Biochemist: The target is a STAS domain-containing protein from Streptomyces: MSDLRLSSSPPQEAGLEVAVAPGPRSGTVQVVVSGEIDLDNAVFLRRVLLTALVSHRGTLLVDLDRVAFCDCAGLNTLLAARCAALRAGRGLRITAAGRRVERLLDLTGTRSLFM

The starting binder is a nanobody: QVQLVESGGGMVQPGGSLRLSCAASGFTFSKVDMSWVRRAPGKGPEWVSTINPDGDDTSYADSVKGRFTISRDNAKNTLYLQMNSLKPEDTALYYCTADQRFSDLFGKYRVYYWGQGTQVTVSS

A model of the two together, with the target as the first chain:
Amino acid sequence: MSDLRLSSSPPQEAGLEVAVAPGPRSGTVQVVVSGEIDLDNAVFLRRVLLTALVSHRGTLLVDLDRVAFCDCAGLNTLLAARCAALRAGRGLRITAAGRRVERLLDLTGTRSLFM
Amino acid sequence: QVQLVESGGGMVQPGGSLRLSCAASGFTFSKVDMSWVRRAPGKGPEWVSTINPDGDDTSYADSVKGRFTISRDNAKNTLYLQMNSLKPEDTALYYCTADQRFSDLFGKYRVYYWGQGTQVTVSS
Repeated sequence: MSDLRLSSSPPQEAGLEVAVAPGPRSGTVQVVVSGEIDLDNAVFLRRVLLTALVSHRGTLLVDLDRVAFCDCAGLNTLLAARCAALRAGRGLRITAAGRRVERLLDLTGTRSLFM
Repeated sequence: QVQLVESGGGMVQPGGSLRLSCAASGFTFSKVDMSWVRRAPGKGPEWVSTINPDGDDTSYADSVKGRFTISRDNAKNTLYLQMNSLKPEDTALYYCTADQRFSDLFGKYRVYYWGQGTQVTVSS
């Protein structure tokens, strides 16, 4: 399920959209993020990731292919969610990423943490 | 714990009817836009219908207008889809989705929750 977004949504303003669904395998949950991740919305994203972890009791499979921008606050949020997932006996993987996120993971040397 | 559990799918002949249900928990159901989305074999997700929190504003994809009726019971935290005059083209896995929207001083946010889906198969 690579595209969980509805095609007939009302007009969109700039912001963050997240889709949360049961993952393709037992013990996983898929989280698809669209838009921009920055300091202003990082707390909200963290809350969504932690809620998904608890609600589905599963490893977070995070798809960032539609994320147009992600800064260090966004990365710190992903790392914190990964830490929480690992403490719960699960994990967090980034299953897809757009160009801007791939560059951030490369520049910071954090890609292997999300594999 | 957010959960959306769909039920009521099955096999039915063309022209038949089914009623889908979606039991929701772990969020304030009465404040959330709810939708049905379907995925036919080999295709991406297709929006079917949406209903607002109060239940008085509904919308439908052209392919289902006049045949499908979305409704909700906020006292039971349950979403429904009444499907009449079913066609083979309606064969799909039907998902219940919850569309939460938030605003604060920093921006606007949107979270969609999806269930596991219930299979509807229309064949002669």

How does it sit on the target?

Structural biologist: All structures and effects on binding here are computed predictions, not laboratory measurements. Numbering runs sequentially along each chain, without an antibody scheme.

The binder's CDR3 loop lies alongside a target strand. Backbone hydrogen bonds join binder Lys108, Arg110, Tyr112 and framework Trp114 to the stretch from target Leu16 to Val20. Binder Phe102, Tyr109 and Val111 gather around Phe44 on a target helix, while Lys108 and Arg110 form salt bridges with target Glu13 and Glu17, respectively.

Biochemist: What happens with binder Tyr113 to Leu, in CDR3?

Structural biologist: That candidate ranks higher and becomes the baseline, the design that subsequent substitutions build on. Both side chains rest against target Val20, and binder Pro45 gains contact with target Asp3. Leucine may simply suit this nonpolar spot better than a bulky ring with a hydroxyl.

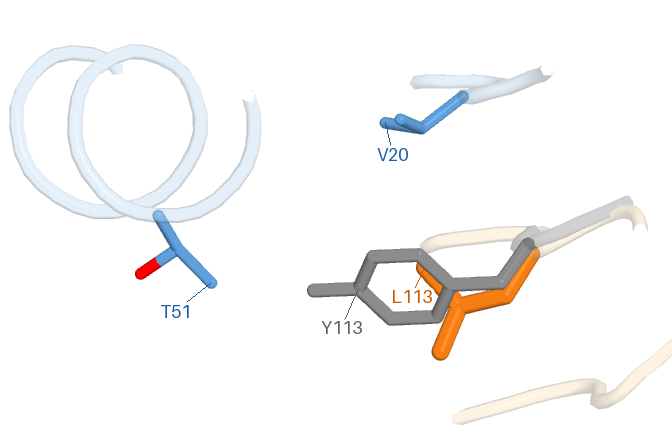
Binder Tyr113 to Leu near target Val20 and Thr51, with the old side chain gray, the new one orange and target residues blue. Here and below, any dashes link polar atoms that lie close in one sampled model; a bond that most other predictions lack is treated as absent in the text.

Biochemist: And its neighbor, Tyr112 to Phe?

Structural biologist: The calculation strongly favors it, so it joins Leu113 in the baseline. The tyrosine touches and hydrogen-bonds to target Glu17. Phenylalanine gives that up but keeps the packing against target Ala19 and the backbone bonds to Val18 and Val20. Perhaps the hydroxyl costs more to strip of water than its bond repays.

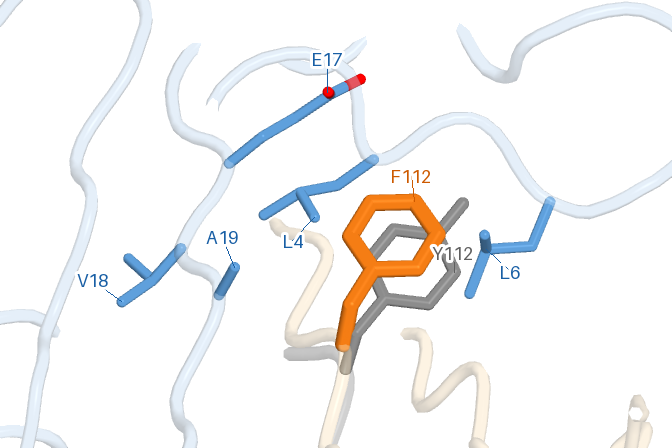
Binder Tyr112 to Phe beside target Glu17, Val18 and Ala19.

Biochemist: What about Phe112 to Met?

Structural biologist: It ranks far lower, and Phe112 stays. Methionine keeps the same strand contacts and also reaches target Leu6, while the binder's N-terminus rearranges around target Ser55 and His56. Those contacts don't explain the drop, though a flexible chain may support the strand less well than a flat ring.

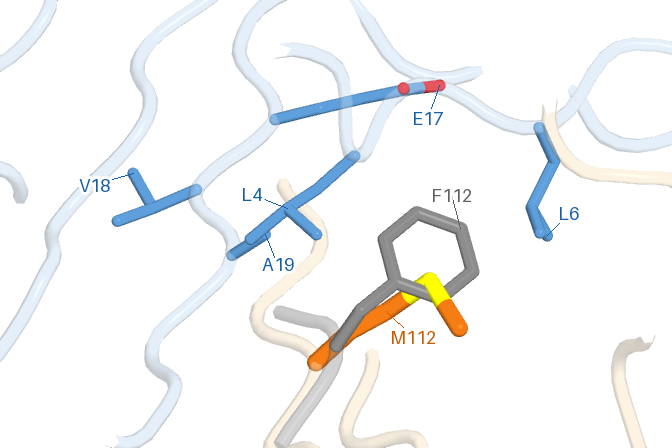
Binder Phe112 to Met with target Leu6, Val18 and Ala19.

Biochemist: How do Val111 to Tyr, Phe112 to Tyr and Leu113 to Tyr fare together?

Structural biologist: They are strongly disfavored. In the baseline these residues touch target Phe44, Ala19 and Val20, respectively, but the candidate cannot be placed reliably. It reverses both earlier gains, which may contribute, although no substitution is isolated here.

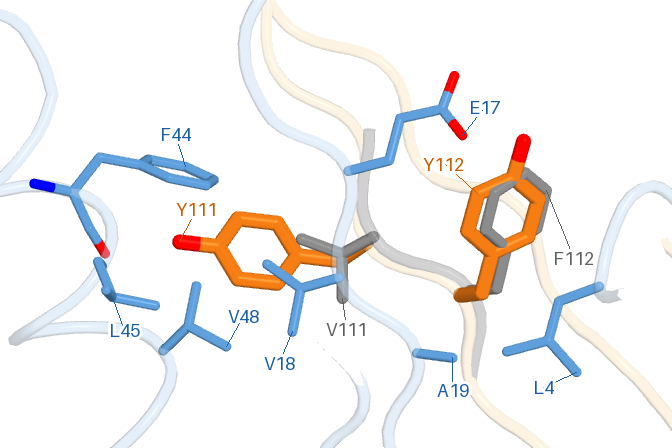
Binder Phe112 to Tyr and Val111 to Tyr, overlaid on the baseline pose near target Ala19, Phe44 and Val48.

Biochemist: Earlier in CDR3, what does Phe102 to Thr do?

Structural biologist: That ranks far lower. Phenylalanine lies against target Phe44, and with threonine the binder's placement becomes uncertain. A small polar side chain probably cannot replace the contact between aromatic rings.

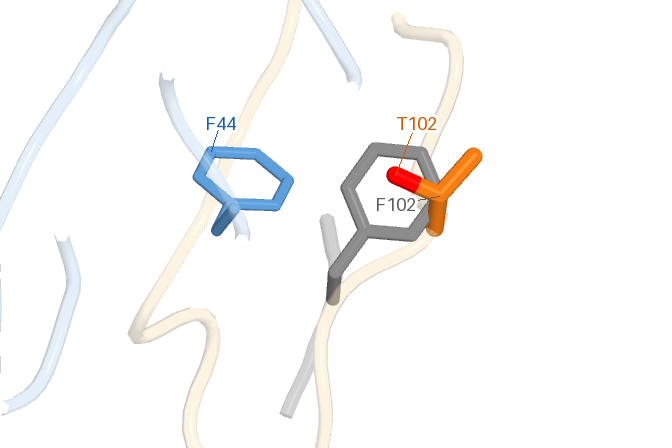
Binder Phe102 to Thr next to target Phe44.

Biochemist: Suppose Arg101 to Trp, Lys108 to Asp and Tyr109 to Ile are combined in CDR3?

Structural biologist: The calculation strongly disfavors the set. In the baseline, Arg101 touches target Gln12, Lys108 bonds through its backbone to target Gly15, and Tyr109 meets target Leu16, Asn41 and Phe44. No dependable arrangement emerges for the candidate, so the cause remains open.

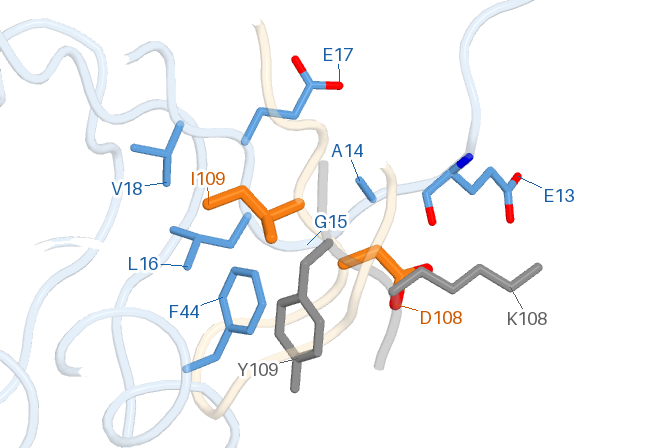
Binder Tyr109 to Ile and Lys108 to Asp, overlaid on the baseline pose near target Gly15, Leu16 and Phe44.

Biochemist: And Phe106 to Met, in the same loop?

Structural biologist: It ranks far below the baseline. Either residue contacts target Asp40, but binder Tyr109 loses touch with target Leu16. The ring may help shape the loop, so its value could extend beyond its own contact.

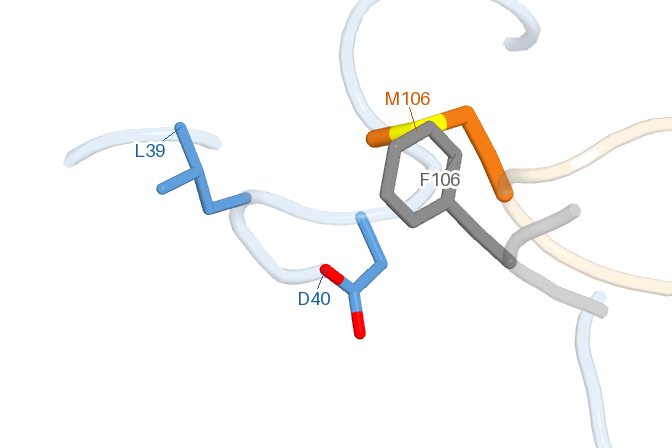
Binder Phe106 to Met beside target Leu39 and Asp40.

Biochemist: What comes of Arg101 to Phe, Phe102 to Tyr and Val111 to Phe?

Structural biologist: This candidate ranks higher, and all three substitutions enter the baseline. Position 101 trades target Gln12 for packing against Pro10 and a backbone bond to Ser7. Tyr102 keeps target Phe44 and adds Leu4 and Leu6. Position 111 leaves target Phe44 for Val20, Val48 and Thr51.

The binder shifts, bringing framework Tyr95 and Trp114 against target Pro22, with Trp114 also bonding to target His56. Its N-terminus releases target Ser55, and its Val37 leaves target Leu6. Broader nonpolar packing plausibly helps, but the credit belongs to the group.

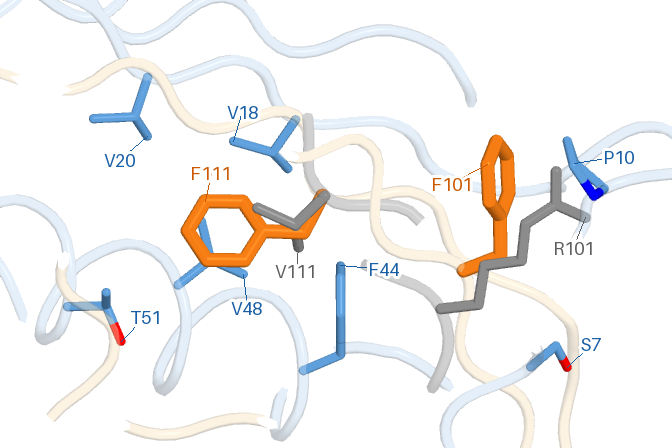
Binder Val111 to Phe and Arg101 to Phe among target Ser7, Pro10, Val20, Val48 and Thr51.

Biochemist: How about Thr28 to Leu in CDR1, with Asp104 to Trp and Tyr109 to Ile in CDR3?

Structural biologist: That is strongly disfavored, and the binder docks differently. Position 28 goes from grazing target Leu6 to packing and backbone bonding with target Leu107. Position 104 leaves target Leu4 and only brushes Glu36, while Ile109 has no stable partner in place of target Leu4, Asn41 and Phe44. The new contacts apparently don't compensate.

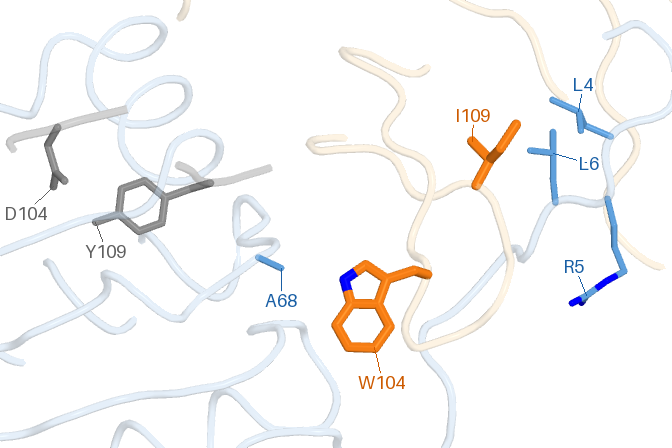
Binder Tyr109 to Ile and Asp104 to Trp near target Leu4, Arg5 and Leu6, with the baseline binder overlaid on the new pose.

Biochemist: What does Phe111 to Tyr do alone?

Structural biologist: It ranks far lower. Phe111 nestles among target Val20, Val48 and Thr51, whereas the tyrosine candidate has no trustworthy placement. The only addition is a hydroxyl, which suggests that this largely nonpolar patch tolerates a buried polar group poorly.

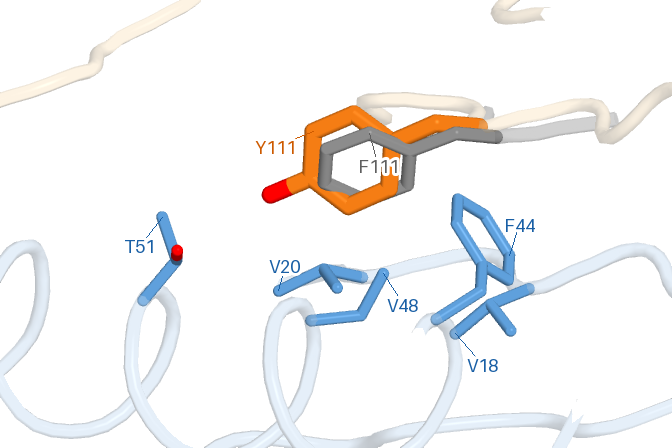
Binder Phe111 to Tyr among target Val20, Val48 and Thr51.

Biochemist: And Tyr109 to Ala, Arg110 to Lys and Phe112 to Thr?

Structural biologist: The calculation heavily disfavors them. The binder sits differently, with its strand pairing displaced: position 110 bonds to target Val18 and Val20 instead of Leu16 and Val18, and loses the Glu17 salt bridge. Position 112 moves from target Ala19 to Ala21, and position 109 leaves the target's Phe44 patch for Val18 and Val48. The larger side chains may together hold the strands in register.

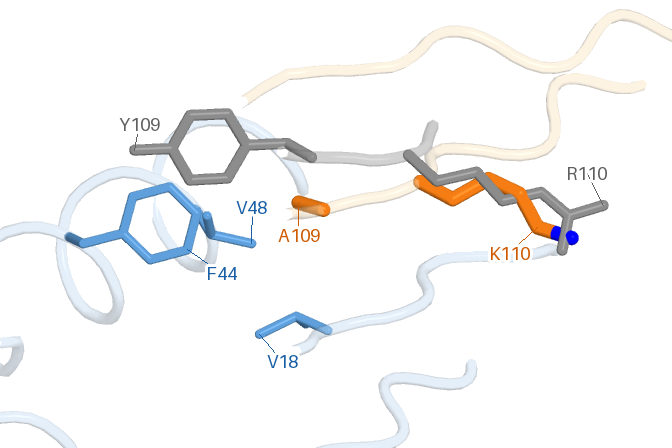
Binder Arg110 to Lys and Tyr109 to Ala near target Val18, Phe44 and Val48, with the baseline binder overlaid on the new pose.

Biochemist: What about Ser103 to Asp, in CDR3?

Structural biologist: It ranks far lower. Serine's backbone bonds to that of target Arg5, and with aspartate the prediction settles on no clear pose. A backbone bond alone doesn't explain this; the added charge might disturb the loop.

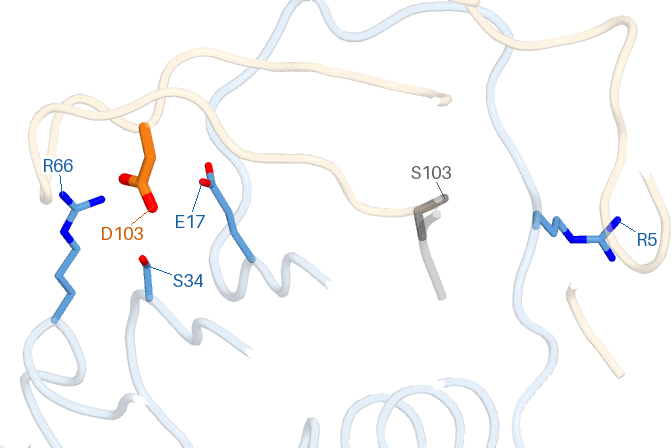
Binder Ser103 to Asp, overlaid on the baseline pose near target Arg5, Glu17 and Arg66.

Biochemist: In CDR1, how does Asp33 to Val fare?

Structural biologist: It is strongly disfavored. Aspartate has no consistent target contact, and valine gains one with target Leu4. However, the binder shifts and its Phe101 loses target Pro10, so the local gain may come at the expense of the wider fit.

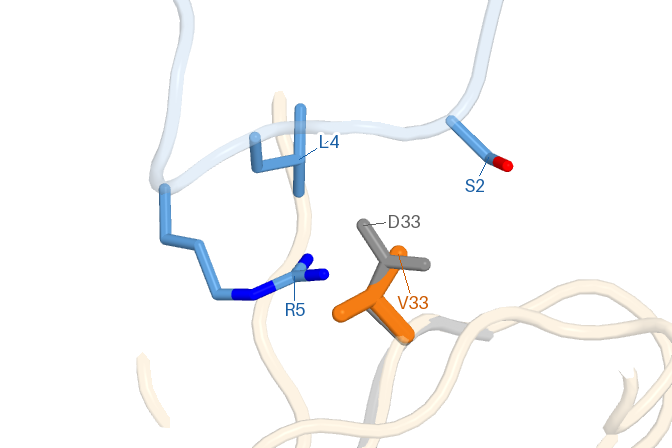
Binder Asp33 to Val near target Ser2, Leu4 and Arg5, with the baseline binder overlaid on the new pose.

Biochemist: And Tyr102 to Ile?

Structural biologist: That candidate ranks lower. Tyrosine spans target Leu4, Leu6 and Phe44, but isoleucine only skims Phe44, which binder Phe111 now contacts as the pose shifts. Together with the threonine result, this suggests the position needs a ring's reach.

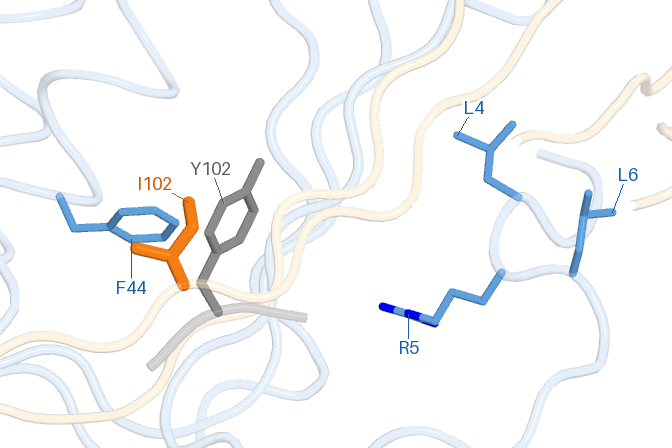
Binder Tyr102 to Ile with target Leu4, Leu6 and Phe44.

Biochemist: What follows from Leu113 to Ile?

Structural biologist: The calculation disfavors it. Isoleucine keeps target Val20 and adds His56, so the contacts offer no clear reason. Branching closer to the backbone may fit less comfortably.

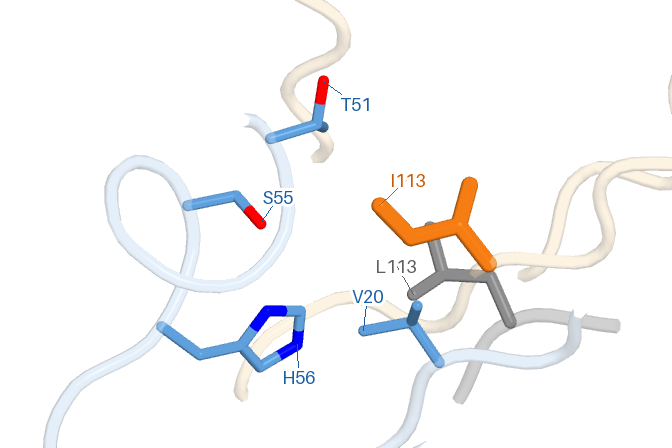
Binder Leu113 to Ile beside target Val20 and His56.

Biochemist: How does Thr28 to Val compare?

Structural biologist: It ranks far lower. Threonine's faint contact with target Leu6 disappears, the binder shifts, and its Phe101 parts from target Pro10. So slight a direct contact hardly explains the drop; the hydroxyl might help organize CDR1.

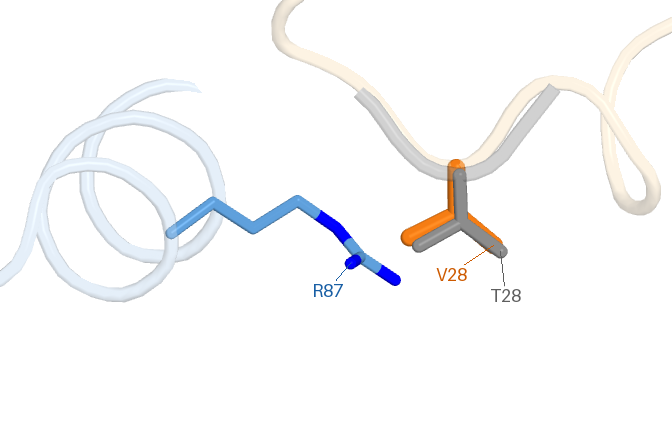
Binder Thr28 to Val and target Arg87, with the baseline binder overlaid on the new pose.

Biochemist: What about Asp104 to Trp, Lys108 to Trp and Phe111 to Ile?

Structural biologist: The combination is strongly disfavored. The baseline residues engage target Leu4, Gly15 and the Val48 patch, respectively, but the candidate's position is unresolved. Added bulk in the loop or the missing ring at 111 could be responsible, and these effects can't be separated.

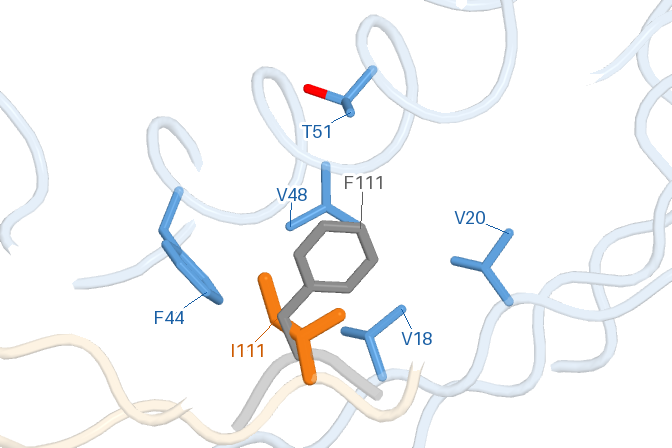
Binder Phe111 to Ile among target Val20, Val48 and Thr51.

Biochemist: And Tyr109 to Ile by itself?

Structural biologist: It ranks far below the baseline. Isoleucine keeps target Phe44 but exchanges Leu4 and Asn41 for Val48. The shifted binder gains contacts, including a salt bridge from its Asp104 to target Arg47, yet loses the backbone bonds from Lys108 to target Gly15 and Arg110 to target Leu16. Tyrosine seems to anchor that end of the strand pairing.

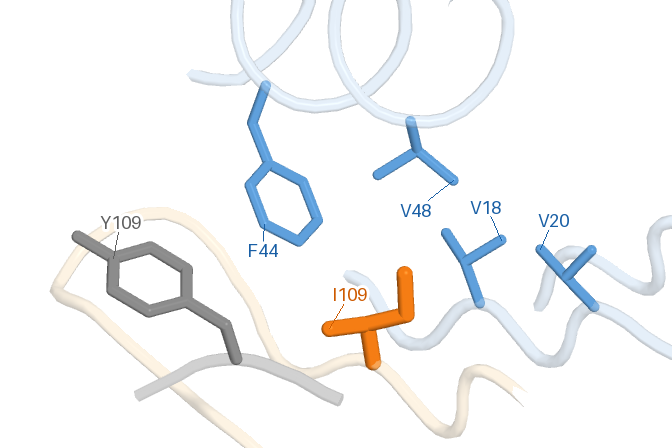
Binder Tyr109 to Ile near target Phe44 and Val48, with the baseline binder overlaid on the new pose.

Biochemist: Which design comes out best overall?

Structural biologist: The one carrying Arg101 to Phe, Phe102 to Tyr, Val111 to Phe, Tyr112 to Phe and Tyr113 to Leu. It ranks far higher than the start, and its interface is predicted with confidence.

Its sequence is: QVQLVESGGGMVQPGGSLRLSCAASGFTFSKVDMSWVRRAPGKGPEWVSTINPDGDDTSYADSVKGRFTISRDNAKNTLYLQMNSLKPEDTALYYCTADQFYSDLFGKYRFFLWGQGTQVTVSS

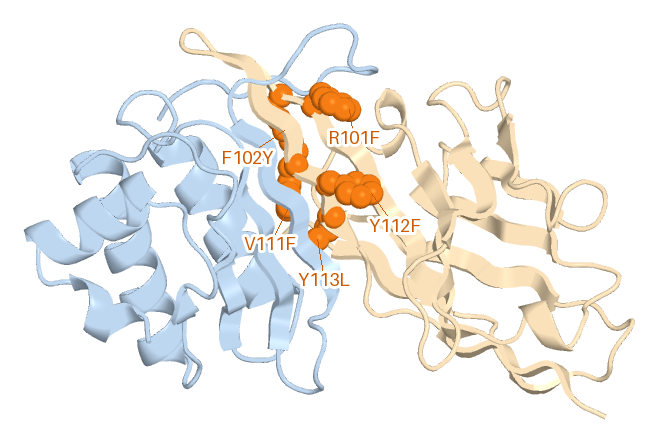
The whole final complex, with the target pale blue, the binder pale orange and side chains that differ from the start as orange spheres.

Biochemist: So what does this target want from a binder?

Structural biologist: The predictions favor a binder strand, from Lys108 to Trp114, paired backbone to backbone with target Gly15 through Val20, with binder Arg110 forming a salt bridge to target Glu17. Along it they prefer nonpolar side chains: Phe111 against target Val20, Val48 and Thr51, Phe112 over target Ala19, and Leu113 beside target Val20.

They also favor aromatic rings at binder positions 102 and 109, linking target Phe44 to the target's N-terminal segment, and at 106 beside target Asp40. Binder Phe101 adds packing against target Pro10, although its benefit is seen only together with Tyr102 and Phe111.

The changes to avoid in the binder are tyrosine at 111 through 113, isoleucine at 113, aspartate at 103, and loss of the rings at 102, 106, 109 or 112. Thr28 and Asp33 are better kept than changed to valine, despite having little contact with the target. An extra contact is no guarantee of better predicted binding, especially when the strand pairing or aromatic packing gives way.